# Designing an antibody Fv against a hypervirulence associated TUDOR domain protein

The target was the hypervirulence associated protein TUDOR domain-containing protein from leotiomyceta.

Target sequence: MPKHTIQDKMDQPIQEGDYAFTRVRGGSHHGKVQKIVTDEEEAEQEDVKNPPKVIYSDQHGHQVARNPETLEKTQPEE

Starting Fv, with heavy (HC) and light (LC) chains each numbered sequentially: VH: EVKLEESGGGLVQPGGSMKLSCVASGFTFDDVYMNWVRQSPEKGLDWVAEIKAKGEGGVTHYAESVKGRFTISRDDSKNSVYLQMNNLRPEDTGIYYCTPLNEYIQYWGQGTLVTVSA VL: DVVMTQTPLSLPVSLGDQASISCRSSQSLLNEDGDNLLHWFLQKPGQSPKLLIYKASDRFSGVPERFSGSGSGTDFTLKISRVEAEDLGVYFCSQLLGSTITFGGGTKLEIK

Computed backbone of the complex, before any changes:
């Protein structure tokens, strides 16, 4: 059972299937959360660093991995 | 498949003007910042200008060496970005690329050659 | 502006050798996520640059596993474990943390 709630930058709970948004240098990225990685073993398996990370495929088809506190839970664009 | 196609380069005299165009496809253009980067043997790769997404105000930013002489613009209906270059100098010579430079997206076209010479 | 220093300028190798290229920045490239905003790309002769590694260590789609990136903060390394002919060209690093984008001077990987 998950004991810890992963929260976005606005302290909203976020989980697989939710929609995420972030703005970085060079533009915005958004997509449906595919995986949330919370420990180093999961991070190694997913080839990401510095858990926790929220992983989604963005609107361009690229994998995006962000710290939960730097992203925003959103609604789908329509 | 991402494609970026620069055009409009050529030979121009010092003091002259030229407008470069870039047509993009294969990614969502309207939420990506676009950049012009130039390459010359003397200076290597040299960032020139950036234009932000229209939803973020379309704000422009320029390298100091081109500020006041170059204007970047975009037309999202045509998936295009432009670079108006005025008062050109020999040191502006190079291959000009349009490119979305961010931490997750980086694609380059073939470039268009600009030669500023008498 | 963040100054990017890349060494060596020329790297002669035999096919099958390991190659190592260094990039150093004048300021830390760590962002608020703990990611290093340092990219590596390859420009083959007569071609435009192509992305190899983003955020210091993440291989871009389709990039072979023989390419690996490492480092953090100000010191970064690109390694090629077994150089193939298709790997020849000029390698550049770039930083994307600052308000401007700056590039290393390049490393030409060539056959000795």
């Amino acid at each position: 059972m998950p004991k810890h709630t992963i929260q976005d930058k606005m302290d909203q709970p976020i989980q697989e299937g939710d929609y995420a948004f972030t703005r970085v240098r060079g533009g915005s990225h958004h997509g449906k959360v595919q995986k949330i990685v919370t420990d180093e073993e999961e991070a190694e398996q997913e080839d990401v660093k510095n858990p926790p990370k929220v992983i989604y495929s963005d609107q361009h088809g690229h994998q995006v991995a962000r710290n939960p506190e730097t992203l925003e839970k959103t609604q789908p664009e329509e | 498949e991402v494609k970026l196609e620069e055009s409009g380069g050529g030979l121009v005299q010092p003091g002259g003007s030229m407008k470069l165009s870039c047509v993009a496809s294969g990614f969502t253009f309207d939420d990506v910042y676009m950049n012009w980067v130039r390459q010359s043997p003397e200076k290597g790769l040299d960032w020139v200008a950036e234009i932000k997404a229209k939803g973020e105000g379309g704000v422009t930013h320029y390298a100091e060496s081109v500020k006041g002489r170059f204007t970047i613009s975009r037309d999202d209906s045509k998936n295009s970005v432009y670079l108006q270059m005025n008062n050109l100098r020999p040191e502006d010579t190079g291959i000009y690329y349009c490119t979305p430079l961010n931490e997750y997206i980086q694609y380059w076209g073939q470039g268009t050659l600009v030669t500023v010479s008498a | 502006d963040v100054v990017m220093t890349q060494t060596p300028l020329s790297l002669p190798v035999s096919l099958g050798d390991q190659a190592s290229i260094s990039c150093r920045s004048s300021q830390s490239l760590l962002n608020e996520d703990g990611d290093n905003l340092l990219h590596w790309f390859l420009q083959k002769p007569g071609q435009s640059p192509k992305l190899l590694i983003y955020k210091a260590s993440d291989r871009f789609s389709g990039v072979p596993e023989r390419f690996s990136g490492s480092g953090s903060g100000t010191d970064f390394t690109l390694k090629i474990s077994r150089v193939e002919a298709e790997d020849l060209g000029v390698y550049f690093c770039s930083q994307l943390l600052g308000s401007t984008i700056t590039f290393g001077g390049g490393t030409k990987l060539e056959i000795k």

All structures and binding changes described here were computed predictions, not experimental observations.

## The CDR loops around target R25 and G26

The first step, HC T28->S + HC Y33->H + HC Y107->S + LC G98->D, ranked far lower than the starting design. In CDR-H1, HC Y33 had lain against target G26 and G27, while HC Y107 in CDR-H3 had hydrogen-bonded to target H62. The HC T28 and LC G98 backbones had bonded to target H60 and R25, respectively. The variant could not be docked reliably, leaving the responsible mutation unknown.

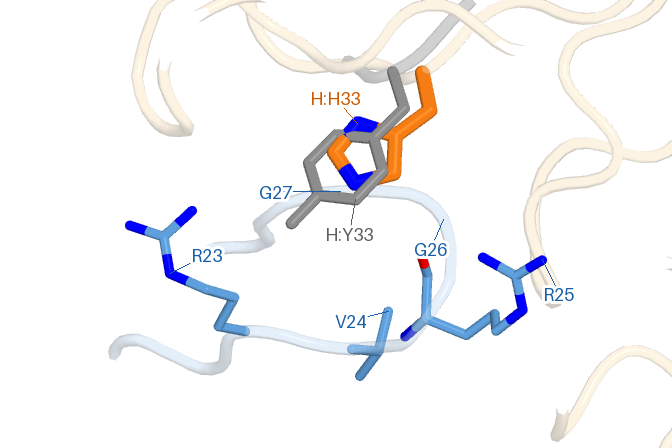
HC Y33->H near target R25, G26 and G27, with the old side chain gray, the new one orange and target residues blue. Here and below, any dashes link polar atoms that lie close in one sampled model; the text counts only contacts that most of the models share.

With LC G34->S + LC D35->Y + LC D58->E + LC S99->G, predicted binding was essentially unchanged. In CDR-L1, the serine packed against target N50, and the tyrosine met target K53 and bonded to the A65 backbone. LC E58 only grazed the target, and LC G99 lost a backbone hydrogen bond to target R25. Gains and losses may have cancelled, and the starting design remained the parent sequence.

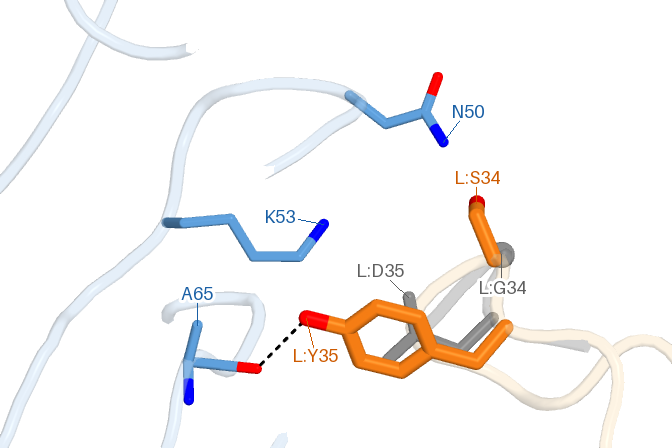
LC D35->Y + LC G34->S beside target N50, K53 and A65.

HC A53->N + HC N102->D + HC I105->A + LC N36->S was predicted to strengthen binding greatly and became the parent sequence. In CDR-H3, HC D102 gave up a hydrogen bond to the target G26 backbone but kept one to H29. HC A105 rested on target H62, whereas the isoleucine had contacted H29 and H60. HC N53 and LC S36 made little or no contact. Target R25 gained packing from HC Y33 and a backbone bond with HC E103. The smaller alanine may have let the loop settle, although no mutation was tested alone.

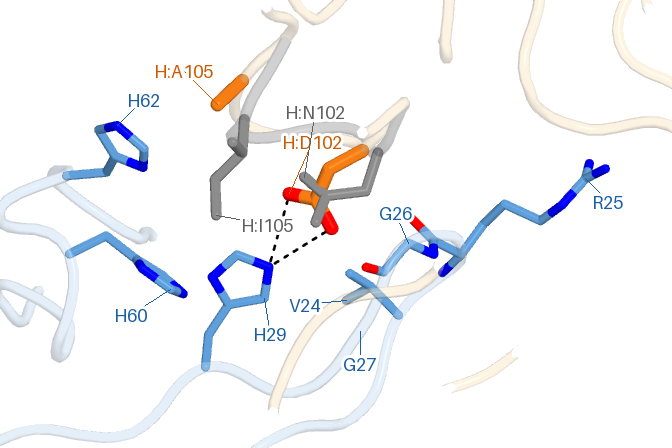
HC N102->D + HC I105->A with target G26, H29, H60 and H62.

## CDR-H3 and the target strands

The next step, HC Y104->K + HC Y107->E + LC G98->P + LC S99->A, scored far below the parent sequence. No dependable complex emerged. HC Y104 had covered target H29, V64 and R66 and bonded to the A65 backbone; lysine offered no ring and would have brought positive charge near that arginine. Proline might also have distorted CDR-L3, whose backbone held target R25.

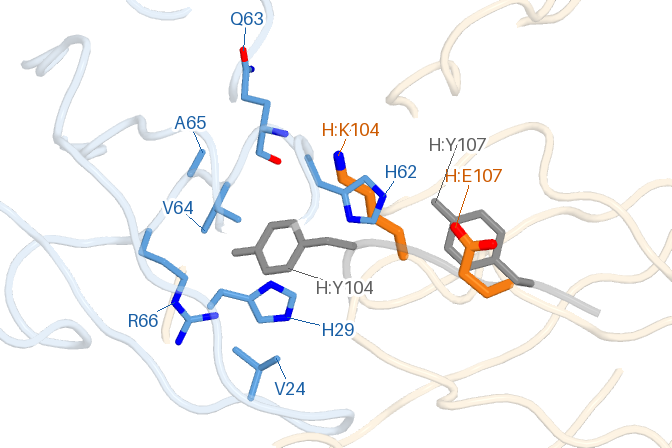
HC Y104->K + HC Y107->E, laid onto the earlier design's pose, near target H29, H62, V64 and R66.

Predicted binding was sharply reduced by HC D102->N + HC Y104->D + LC Y54->S. The binding mode became uncertain. The starting design had accommodated asparagine at HC 102, and framework residue LC Y54 had only brushed target Q63. Suspicion therefore fell mainly on HC D104, probably too short and polar to cover target V64.

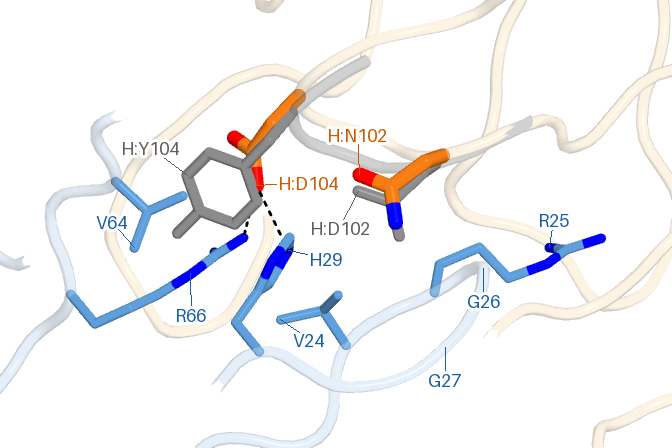
HC Y104->D + HC D102->N near target G26, H29, V64 and R66.

HC V32->I + HC Y33->M + HC D102->T ranked far lower. HC I32 stayed marginal, and HC M33 kept its backbone bond to target G26 but no longer covered G27. HC T102 lost the hydrogen bond to target H29, while the backbone bonds from HC E103 and LC L96 to target R25 also disappeared. The fit around this target loop seemed sensitive to side-chain shape.

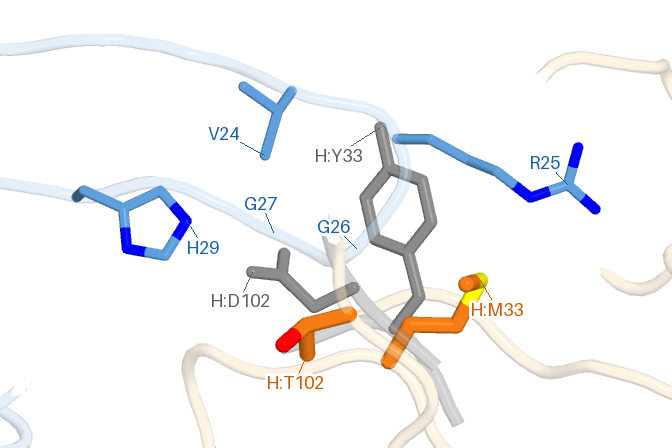
HC Y33->M + HC D102->T beside target R25, G26, G27 and H29.

## Acidic side chains and the target's basic surface

HC D31->V + HC E56->T + LC F60->M + LC L97->Y was predicted to be severely damaging. HC D31 had hydrogen-bonded to target Q59 and the S28 backbone, and HC E56 in CDR-H2 had formed a salt bridge with target R23. The LC positions had made only glancing contact. No reliable structure resulted, but removing these carboxylates was a plausible cause.

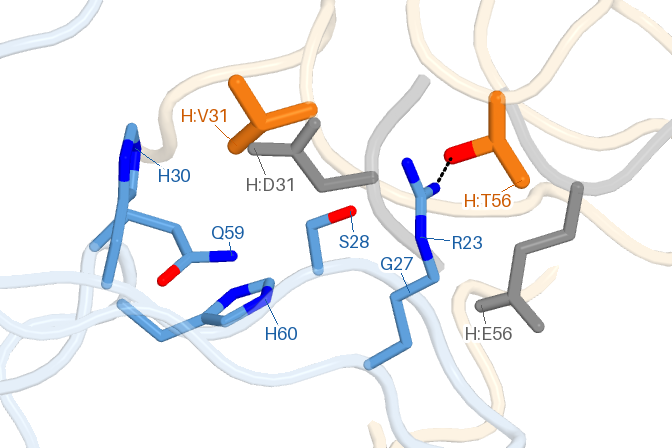
HC D31->V + HC E56->T near target R23, S28 and Q59.

The combination HC F27->S + HC Y107->H + LC E32->T + LC D33->S also scored far below the parent sequence. Its placement on the target was unresolved. LC E32 and LC D33 had both paired with target R66, and the aspartate had also bonded to target N67 and T70. Neutral hydroxyl groups could not supply that charge, although losing the HC aromatics near target H60 and H62 may have contributed.

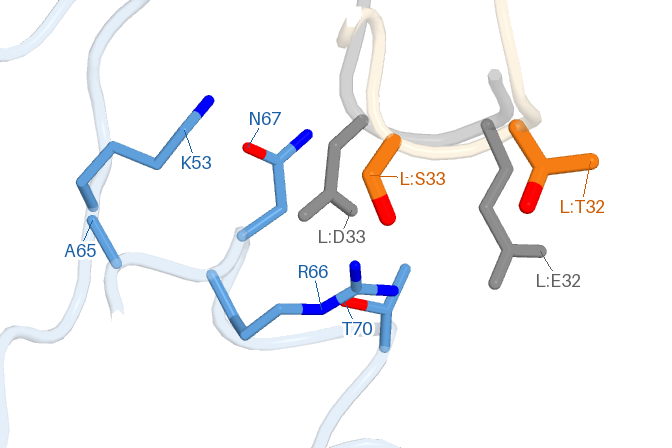
LC D33->S + LC E32->T, laid onto the earlier design's pose, near target R66, N67 and T70.

HC T28->I + HC E56->M + HC E103->A + LC D33->S was predicted to weaken binding greatly. It removed the acid facing target R23 and, at HC 103 and LC 33, acids facing target R66. With no trustworthy complex to inspect, lost charge pairing was a likely but unproven explanation.

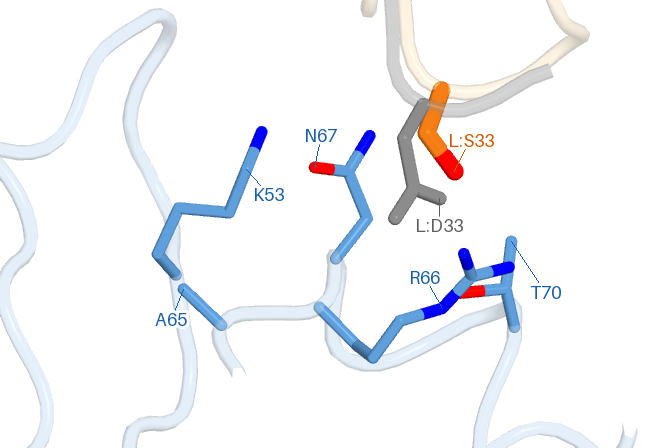
LC D33->S, laid onto the earlier design's pose, near target K53, R66, N67 and T70.

For HC N53->S + HC D102->G + LC S57->E + LC F60->L, predicted binding was greatly reduced. LC E57 in CDR-L2 gained a salt bridge with target K49, but HC G102 had no side chain to bond to target H29, and HC S53 and LC L60 lost their faint contacts. CDR-H1 also lost backbone bonds to target S28 and H60. The added charge pair apparently could not offset a loosened centre.

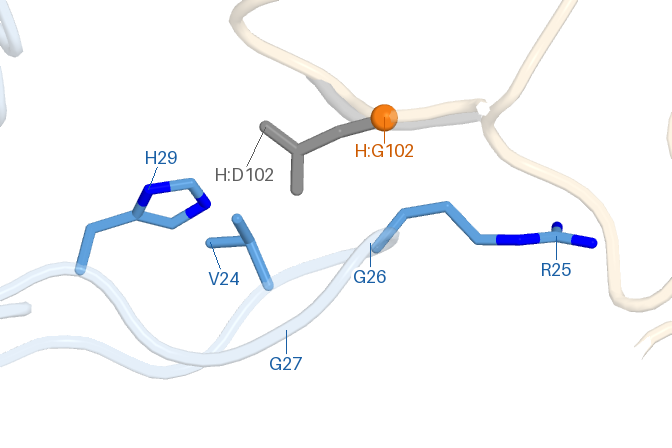
HC D102->G beside target R25, G26 and H29.

HC Y107->E + LC G34->S + LC D35->E + LC G98->E ranked lower. The longer LC E35 kept the salt bridge to target K53 and also reached K49 and N50. However, HC E107 left target H62, LC S34 lost its backbone bond to target N50, and LC E98 and LC S99 no longer bonded to target R25. Extra negative charge seemed a poor substitute for these specific contacts.

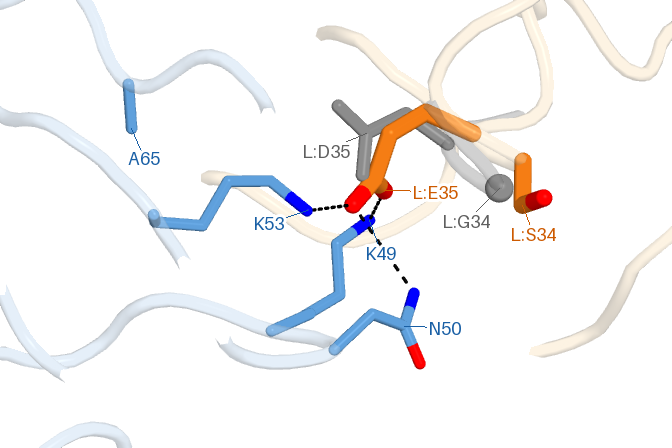
LC D35->E + LC G34->S with target K49, N50 and K53.

## Contacts at target R66, R23 and K49

HC T28->D + HC Y104->I + LC D33->Q + LC Y54->W scored far below the parent sequence. No convincing binding mode was found. Glutamine lacked the charge that LC D33 had offered target R66, while isoleucine, though hydrophobic, could supply neither the flat ring of HC Y104 nor its hydroxyl. Either loss might have mattered.

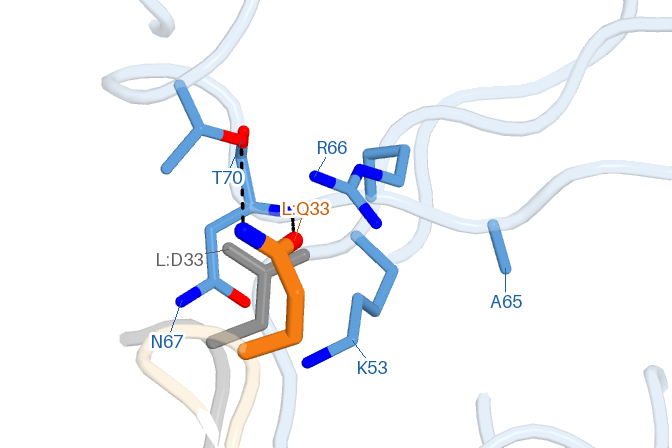
LC D33->Q near target K53, R66, N67 and T70.

Predicted binding was again much reduced with HC E50->Q + HC Y104->Q + LC S99->W. The complex could not be modelled with confidence. HC Q50 removed the charge paired with target R25, and tryptophan may have crowded the same arginine. Every replacement of HC Y104 had accompanied a large loss, though always alongside other mutations.

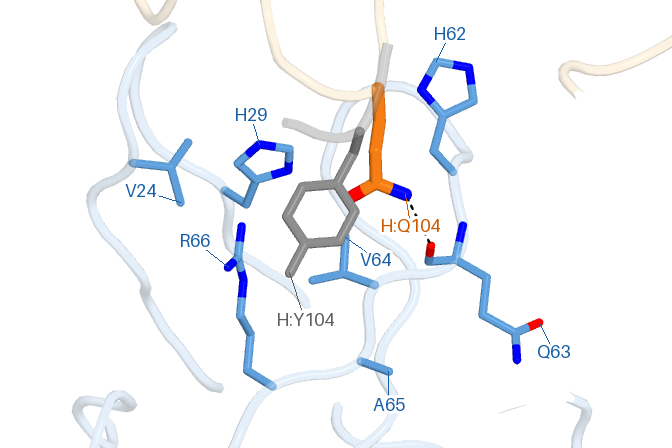
HC Y104->Q near target H29, V64, A65 and R66.

HC E56->D + HC Q106->A + LC D58->Y ranked higher and became the parent sequence. The shorter HC D56 preserved the packing and salt bridge with target R23, and HC A106, like the glutamine, made no steady contact. LC D58 had merely skimmed target D47, a like charge, whereas the tyrosine packed on target V48 and K49 and bonded to the K49 backbone. This new CDR-L2 contact was the most plausible source of the gain, although it was not isolated.

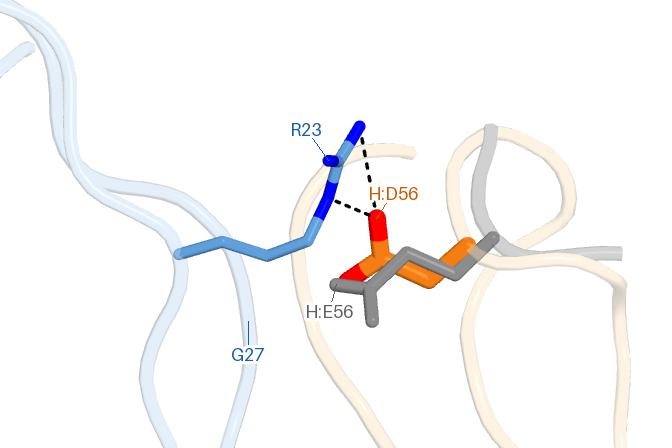
HC E56->D beside target R23 and G27.

HC E50->N + LC Y54->L + LC Y58->N + LC F60->H was predicted to be highly damaging. None of the new side chains held a steady target contact. The salt bridge to target R25 and the packing on V48 and K49 vanished, as did the backbone bond between HC E103 and target R25. New hydrogen bonds elsewhere apparently did not compensate.

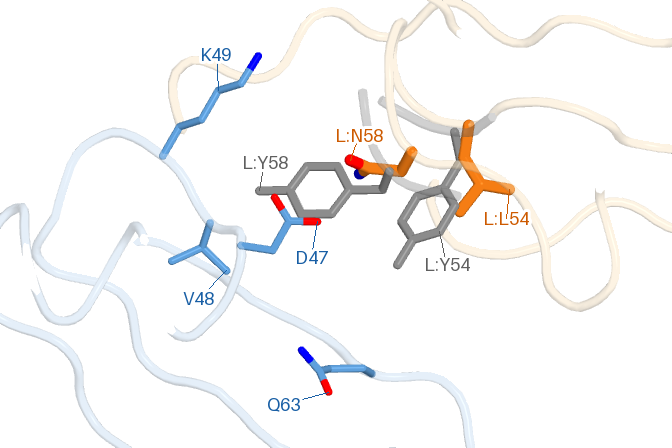
LC Y58->N + LC Y54->L near target V48, K49 and Q63.

## The interface as a whole

The best design carried HC A53->N + HC E56->D + HC N102->D + HC I105->A + HC Q106->A + LC N36->S + LC D58->Y. It ranked far higher than the starting design, with a confidently predicted interface.

Final sequence: VH: EVKLEESGGGLVQPGGSMKLSCVASGFTFDDVYMNWVRQSPEKGLDWVAEIKNKGDGGVTHYAESVKGRFTISRDDSKNSVYLQMNNLRPEDTGIYYCTPLDEYAAYWGQGTLVTVSA VL: DVVMTQTPLSLPVSLGDQASISCRSSQSLLNEDGDSLLHWFLQKPGQSPKLLIYKASYRFSGVPERFSGSGSGTDFTLKISRVEAEDLGVYFCSQLLGSTITFGGGTKLEIK

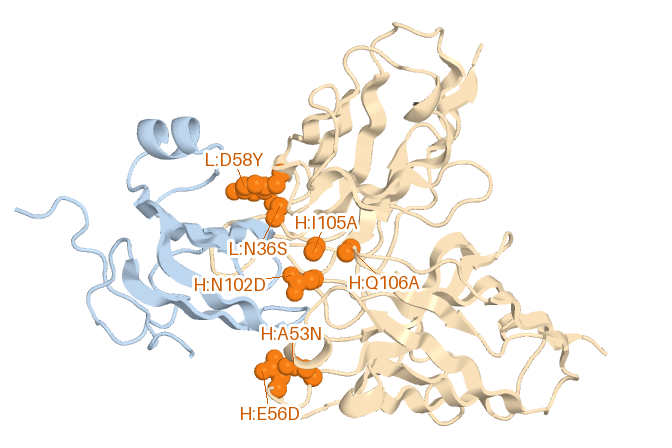
The final complex, with the target pale blue, the binder pale orange and side chains differing from the start as orange spheres.

The predictions favored acids placed against specific basic residues: HC E50 at target R25, HC D56 at target R23, LC D35 at target K53, and HC E103, LC E32 and LC D33 at target R66. They favored tyrosines for packing, with HC Y33 over target R25 to G27, HC Y104 across target H29, V64 and R66, HC Y107 on target H62, and LC Y58 on target V48 and K49. The best CDR-H3 also had a short hydrogen-bonding aspartate at HC 102, facing target H29, and a small alanine at HC 105.

Because mutations came in groups, these preferences remained inferences. The predictions argued against neutralizing the acids that paired with arginines, replacing those tyrosines, or disturbing the CDR-L3 backbone around target R25, even in exchange for a new salt bridge at the rim.